Minibinder mutations against a bacterial PTS subunit IIB

The binder covers a largely hydrophobic surface where a helix of the target lies beside a set of strands, with polar loop residues around the rim. The target is the bacterial PTS system L-ascorbate-specific transporter subunit IIB, or a part of it. All structures and outcomes here are computed predictions, untested by experiment.

Target sequence: MTVRILAVCGNGQGSSMIMKMKVDQFLTQSNIDHTVNSCAVGEYKSELNGADIIIASTHIAGEITVSGNKHVVGGA

Starting binder: MSEEVKKNIEKAIDSLEEQLKETNSANAKRMKKILSKLKSYLKSGKDFKKEAIEALIEELEEIEEEEDEEDEDVIIFMLIFLAVIAILL

Predicted starting complex, target first:
């Protein structure tokens, strides 16, 4: 089973890109099949169907609503 | 869950525990307890239940709400890791 990760990026997020890279390395080293895609904050709703885990910054994560077996992960 | 996946999860837990040793926040102890519970599930030899993993996610989300930005990266890694486990179950 492949875990599908969507990173929702806002403006000027250097630390978010580093986080995405670290998550990718961690899952690869753990031999977990995964994909990582990214999108702009205005486009995430159309991308939700293809994602199991959504990663976003604190303020963006609080605005994302998901249903079913999906998880939103955000910084405080 | 296969033994290969369990072994990889144990390695990931050890890596997260090492990262927590470098973090001296008050919440590091609470985060280590969450990892210890997950490790205990692995050692028990029974399969992970999704409900148990989601309970750990809820505990970690409470820490995130209380935490400042100092520990944010580690908390996010742990949340992603727990979410991955929940999806694999």
């Amino acid at each position: 089973m492949t875990v599908r990760i969507l990173a929702v990026c806002g403006n000027g997020q250097g630390s978010s890109m580093i986080m995405k890279m670290k998550v990718d390395q961690f899952l690869t080293q753990s031999n977990i099949d995964h994909t990582v895609n990214s999108c702009a904050v205005g486009e995430y709703k159309s991308e939700l169907n293809g994602a199991d885990i959504i990663i976003a910054s604190t303020h963006i994560a609080g605005e994302i609503t998901v249903s079913g077996n999906k998880h939103v992960v955000g910084g405080a | 869950m296969s033994e290969e996946v369990k072994k990889n999860i144990e390695k990931a837990i050890d890596s997260l525990e090492e990262q927590l040793k470098e973090t001296n926040s008050a919440n590091a102890k609470r985060m280590k307890k969450i990892l210890s519970k997950l490790k205990s599930y692995l050692k028990s030899g029974k399969d992970f239940k999704k409900e148990a993993i989601e309970a750990l996610i809820e505990e970690l989300e409470e820490i995130e709400e209380e935490e400042d930005e100092e520990d944010e990266d580690v908390i996010i890694f742990m949340l992603i890791f727990l979410a991955v486990i929940a999806i694999l179950l």

The starting binder, which is the first lead, meets the target mainly through its fourth helix, with help from its first and third. Every mutation is in the binder, and each mutant is built on the current lead and compared with it.

Ile76 to Phe with Val84 to Phe likely makes a better binder than the starting design. Both sit on the fourth helix. Ile76 touches the target's Met19, Val73 and Gly75, and the ring keeps these while adding Val23, Ile55 and Ala76, plausibly filling the space between helix and strands. Phe84 keeps target Val3 and Ile32 but gives up Leu27 and Ile53. The two effects cannot be separated, and both mutations enter the lead.

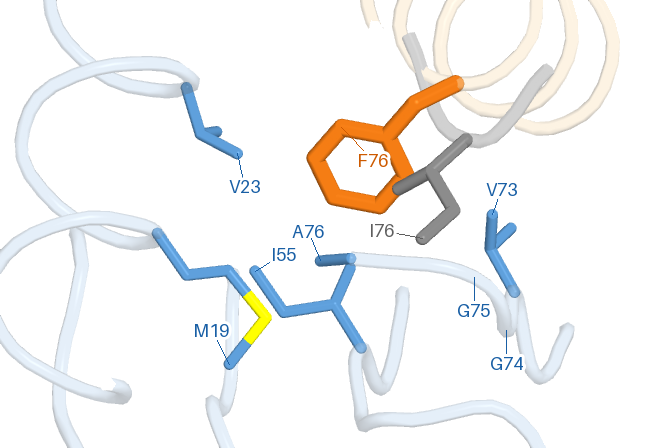
Ile76 to Phe, with the old side chain in gray, the new in orange, and target residues including Met19, Val23, Ile55 and Val73 in blue. Dashes in these pictures mark polar contacts in a single prediction; the text follows the consensus of the predictions, so the two can differ.

Glu64 to Asp basically leaves predicted binding where it is. This third-helix glutamate only grazes target Gly74 and Gly75, so the shorter aspartate, which makes no lasting contact, seems to have little to lose. The lead stays.

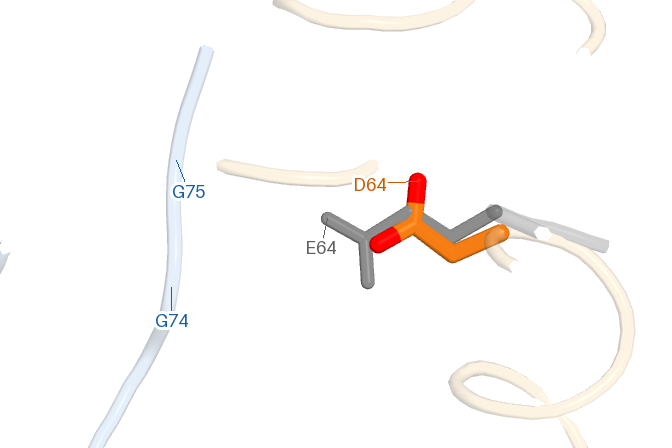
Glu64 to Asp, near target Gly74 and Gly75.

Following Leu16 to Ile, Glu64 to Thr, Leu79 to Phe and Ile80 to Val, the target is expected to be bound less well than by the current lead. Binder positions 16 and 79 keep their respective target partners, Phe26 and Val73, and Thr64 has none. Ile80 spans target Val23, Ile55 and Val73, whereas valine, one carbon smaller, reaches only Val73. Thinner central packing is a plausible cause, and the mutant is dropped.

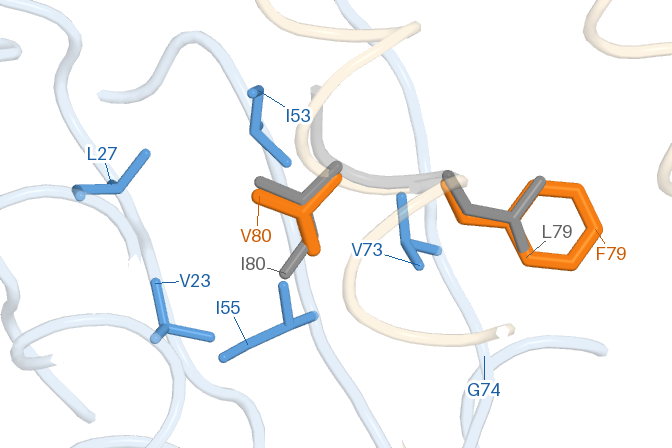
Ile80 to Val and Leu79 to Phe, with target Val23, Ile55 and Val73.

Combining Lys50 to Arg, Asp73 to Tyr, Phe81 to Trp and Ile87 to Val greatly weakens predicted binding. Tyr73 loses the aspartate's salt bridge to target Lys22, and Val87 keeps a backbone hydrogen bond to target Asn69 but no longer rests against Asp52, Ile53 or Asn69. Arg50 preserves its hydrogen bond to the same asparagine, while Trp81 spreads from target Phe26 onto Leu27, Ser30 and Ile32. That wider coverage apparently cannot offset the losses.

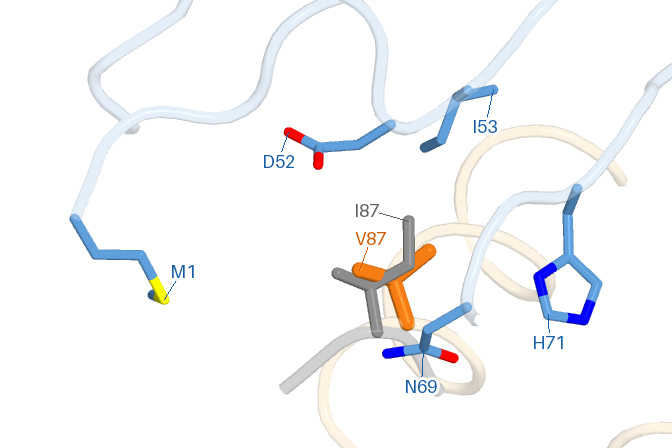
Ile87 to Val, with target Asp52, Ile53 and Asn69.

Due to Gln19 to Asn, Glu54 to Pro, Leu79 to Arg and Leu88 to Arg, the modelled interaction is undermined. Arg79 stays on target Val73 and adds a hydrogen bond to the Gly74 backbone, Arg88 stays on target Met1, and binder position 19 remains out of contact. Proline may distort the third helix, which would fit nearby Lys50 losing its hydrogen bond to target Asn69.

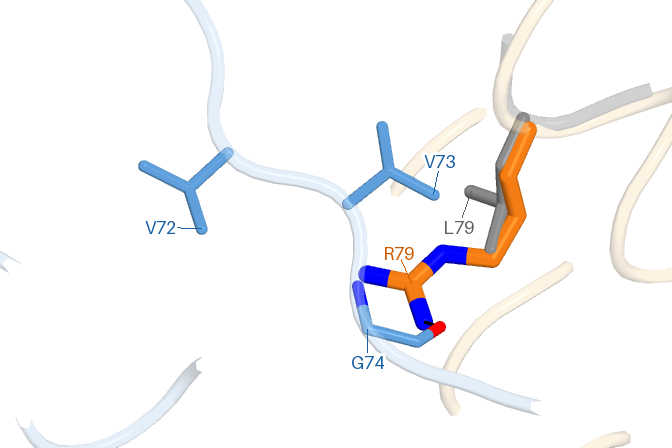
Leu79 to Arg, beside target Val72, Val73 and Gly74.

Introduced together, Glu54 to Gly and Asp73 to Ala are a predicted setback for binding. Alanine has neither the charge nor the reach to pair with target Lys22, and that contact disappears. Glu54 hardly meets the target, but glycine could loosen the third helix, so either mutation may be responsible.

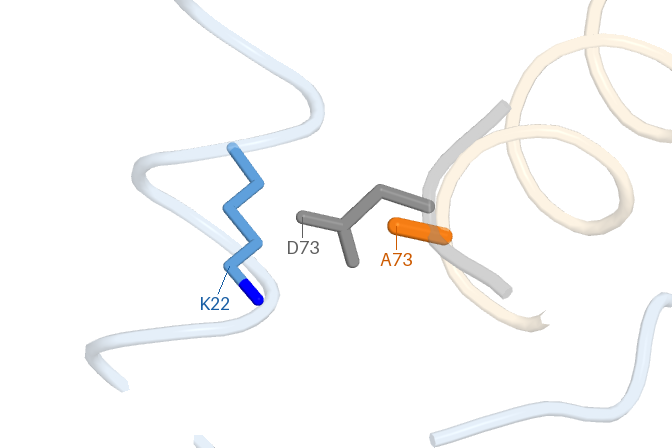
Asp73 to Ala, with target Lys22.

Phe76 to Tyr likely gives a poorer binder than the current lead. Phenylalanine lies among target Met19, Val23, Ile55, Val73, Gly75 and Ala76, but tyrosine retains only Met19. Burying a hydroxyl without a hydrogen-bond partner is costly, which probably keeps the ring from settling into this nonpolar pocket.

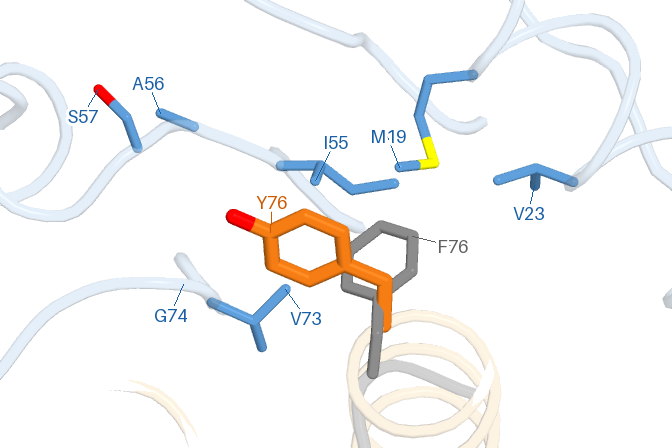
Phe76 to Tyr, with target Met19, Val23, Ile55 and Val73.

Ile80 to Met with Phe84 to Leu pushes computed binding downward. Leu84 touches target Val3 and Ile32 just as the ring does. Met80, however, leaves target Val23, Ile55 and Val73 for Phe26 and Leu27. The flexible chain now contacts only the target's helix, suggesting that branched isoleucine is better at bridging helix and strands, though the two mutations are not tested apart.

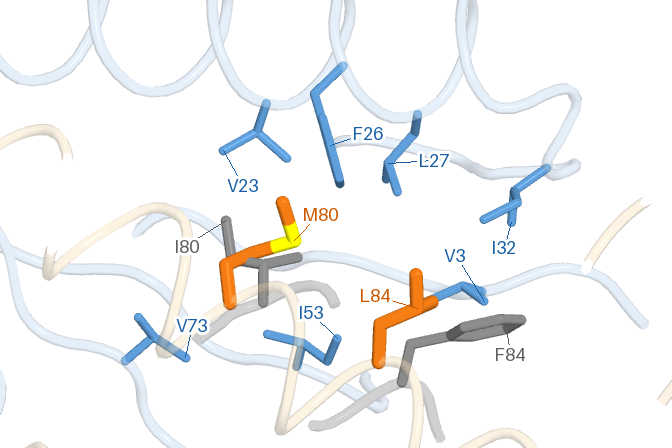
Ile80 to Met and Phe84 to Leu, with target Val3, Val23, Phe26, Leu27, Ile32 and Val73.

After Lys11 to Glu, Glu64 to Phe, Phe76 to Asp and Leu79 to Glu, the target is predicted to be bound far worse than by the current lead. The binder cannot be placed reliably, so its new contacts are unknown. Lys11 and Glu64 are marginal in the lead, but Phe76 fills the hydrophobic pocket and Leu79 covers target Val73. Carboxylates there, especially in the pocket, would probably pay heavily for leaving water.

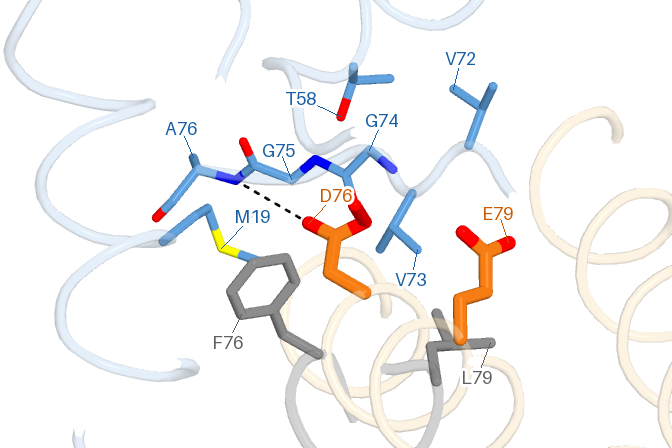
Phe76 to Asp and Leu79 to Glu, with target Met19, Val73 and Gly75.

Phe77 to Leu greatly improves predicted binding and is carried into the lead. On the fourth helix, Phe77 lies against target Lys22 and Phe26. Leucine keeps only Phe26, which the binder's Ala12 now touches as well. A smaller hydrophobic side chain may let the helices close more snugly around that ring, although the contacts alone do not explain so large a gain.

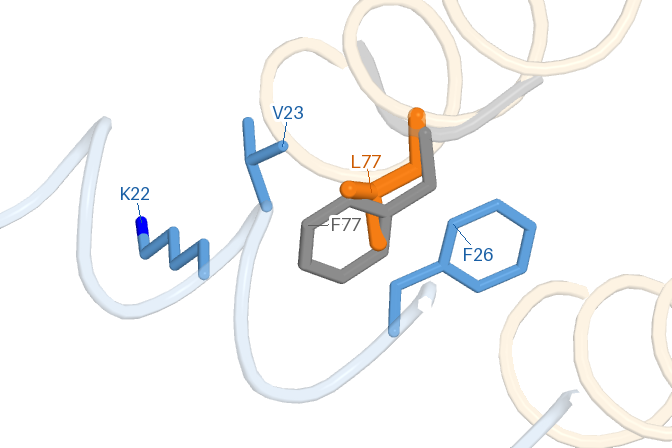
Phe77 to Leu, with target Lys22, Val23 and Phe26.

With Asp73 to Glu and Leu79 to Lys, the computed interaction is essentially undisturbed. Glutamate preserves the salt bridge to target Lys22. Lysine lays its carbon chain on target Val73, as leucine does, and adds a hydrogen bond to the Gly74 backbone. Both seem to do the jobs of the residues they replace, and the lead is unchanged.

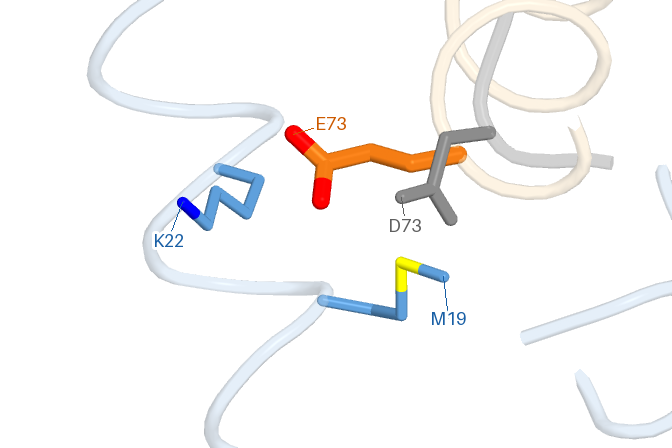
Asp73 to Glu, with target Met19 and Lys22.

Introduced alone, Ile87 to Val is a neutral change for predicted binding. At the end of the fourth helix, valine lets go of target Met1 and Ile53 but keeps Asp52 and the backbone hydrogen bond to Asn69. It is not adopted, but the result suggests that it was not the main problem in the earlier four-mutation set.

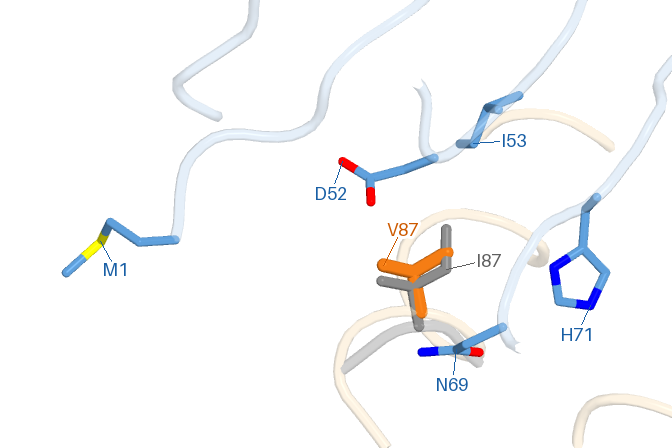
Ile87 to Val, with target Met1, Asp52, Ile53 and Asn69.

Leu77 to Gly likely makes a far poorer binder than the current lead. Without a side chain, the position scarcely reaches target Phe26, and glycine also tends to destabilize helices. Elsewhere, binder Glu54 loses a hydrogen bond to target His71. Position 77 thus appears to need moderate hydrophobic bulk.

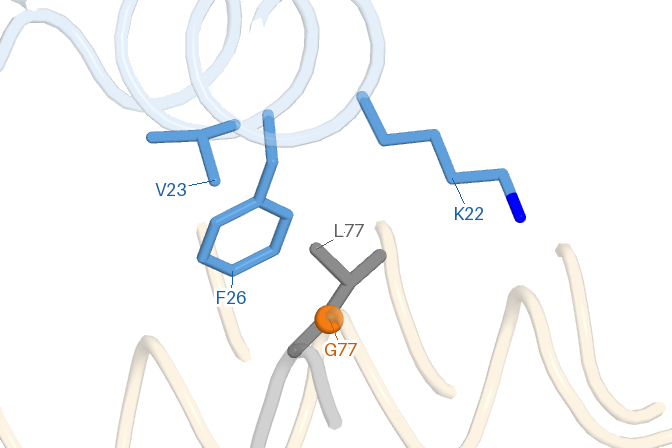
Leu77 to Gly, with target Lys22, Val23 and Phe26.

Together, Glu4 to Arg, Asn8 to Ser, Ala12 to Gly and Leu79 to Lys push predicted binding upward. On the first helix, Arg4 forms a salt bridge with target Asp33 where glutamate had no partner. Ser8 hydrogen-bonds to the backbone of target Ser30 and Asn31, whereas asparagine bonded only to Asn31. Gly12 largely withdraws from target Phe26 as binder Ser15 comes against it, and Lys79 again bonds to target Gly74. Since Lys79 was part of a neutral pair, the first helix is the likelier source of the gain. All four mutations join the lead.

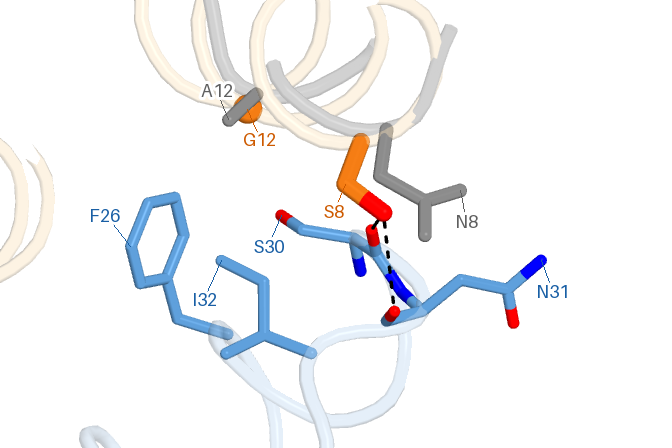
Asn8 to Ser and Ala12 to Gly, with target Phe26, Ser30, Asn31 and Ile32.

Following Lys11 to Ala, Phe76 to Tyr, Phe81 to Lys and Ala83 to Arg, binding is expected to be far worse than with the current lead. No dependable arrangement of the complex emerges. In the lead, Lys11 rests on target Ser30 and Asn31, Phe81 on target Phe26 and Ile32, and Ala83 on target Ile53 and His71. Tyr76 was already unfavorable alone, and two long, charged side chains in the hydrophobic face probably compound the damage.

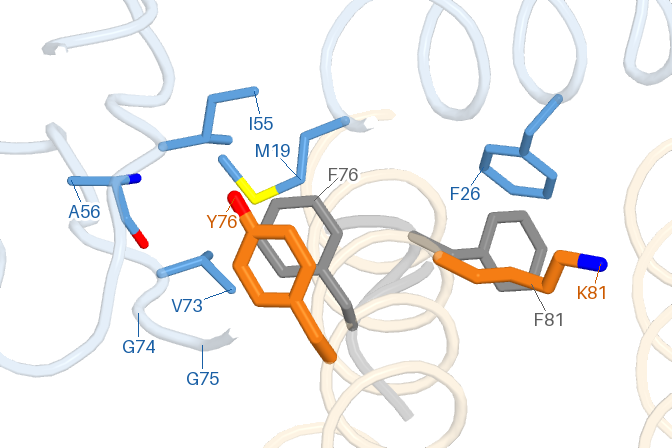
Phe76 to Tyr and Phe81 to Lys, with target Met19, Phe26, Ile55 and Val73.

The set of Leu16 to Pro, Leu77 to Lys, Ile80 to Val and Ile87 to Leu sharply weakens modelled binding. Pro16 leaves target Phe26 and may disrupt the first helix. Lys77 keeps target Phe26 but loses Val23, and Val80 once more loses target Val23 and Ile55. Leu87 adds target His71, but that gain at the edge seems small beside the losses at the center.

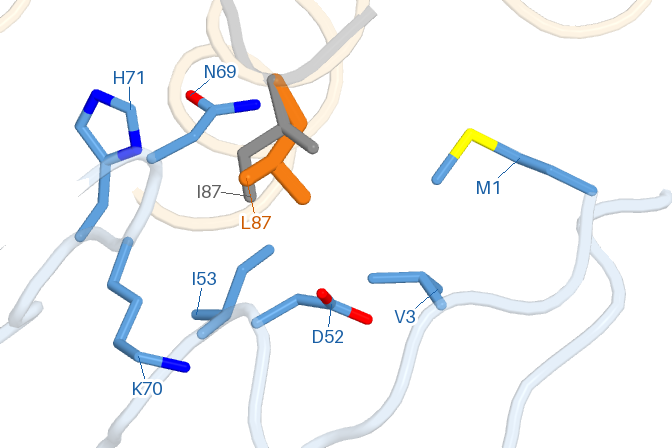
Ile87 to Leu, with target Asp52, Ile53, Asn69 and His71.

Due to Gly12 to Ala, Glu54 to Asp, Asp73 to Phe and Ala83 to Pro, the predicted interaction is severely undermined. Ala12 regains target Phe26, and Asp54 stays clear of the target. Phe73 still touches target Lys22 but cannot form the salt bridge. Pro83 loses target Ile53 and may bend the main binding helix, consistent with binder Leu77 and Phe81 slipping off target Val23 and Ile32, respectively.

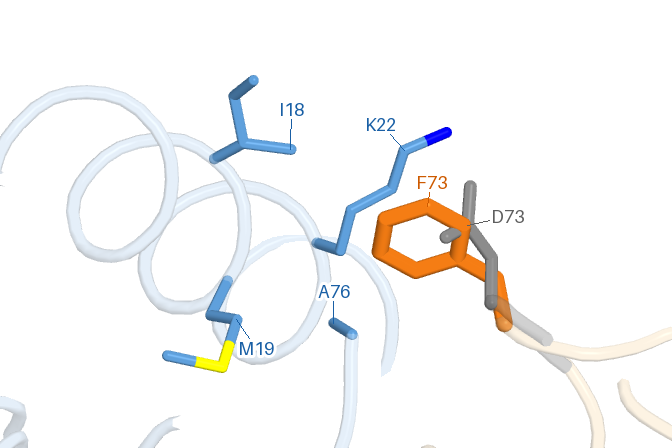
Asp73 to Phe, with target Ile18, Met19, Lys22 and Ala76.

Introduced into the current lead, Glu54 to Arg and Ile87 to Val are about neutral for computed binding. Glu54 only brushes target His71, and arginine finds no steady partner. Val87 exchanges packing against target Ile53 and Asn69 for Met1, while keeping Asp52 and the backbone hydrogen bond to Asn69. Both positions appear to have some latitude, and neither mutation is kept.

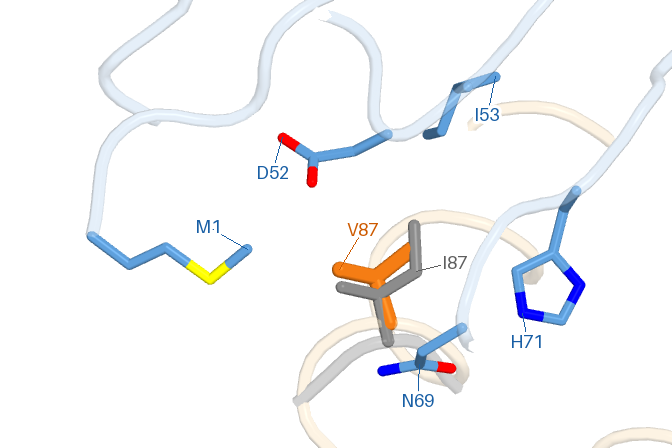
Ile87 to Val, with target Met1, Asp52, Ile53, Asn69 and His71.

The best design overall carries Glu4 to Arg, Asn8 to Ser, Ala12 to Gly, Ile76 to Phe, Phe77 to Leu, Leu79 to Lys and Val84 to Phe. It is predicted to bind far better than the starting binder, and its interface is modelled with confidence.

Final binder: MSERVKKSIEKGIDSLEEQLKETNSANAKRMKKILSKLKSYLKSGKDFKKEAIEALIEELEEIEEEEDEEDEDVIFLMKIFLAFIAILL

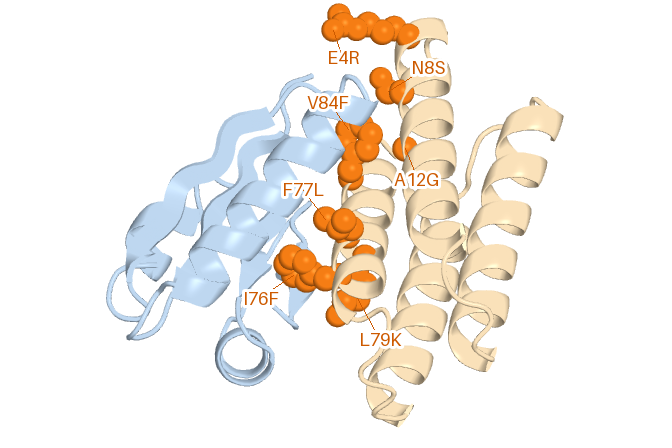
The final complex, with the target in pale blue, the binder in pale orange, and side chains that differ from the start as orange spheres.

Against this target, the predictions favor an unbroken fourth helix with closely fitted hydrophobic side chains. Single mutations give the clearest guidance: phenylalanine over tyrosine at binder position 76, in the pocket lined by target Met19, Val23, Ile55 and Val73, and leucine over phenylalanine or glycine at 77, against target Phe26. Combined mutations suggest, less firmly, isoleucine at 80, phenylalanine at 81 and 84, and a small alanine at 83. Position 87 accepts isoleucine or valine, and 79 accepts leucine or lysine over target Val73.

Around that core, the predictions favor matched polar groups: aspartate or glutamate at binder position 73 for target Lys22, a hydrogen-bond donor at 50 for target Asn69, and, as part of one combined gain, Arg4 and Ser8 facing target Asp33 and the backbone of Ser30 and Asn31. They disfavor polar or charged groups in the hydrophobic core, valine or methionine at 80, loss of the acid at 73, and proline within the helices, although most of these warnings come from mutants with several changes at once.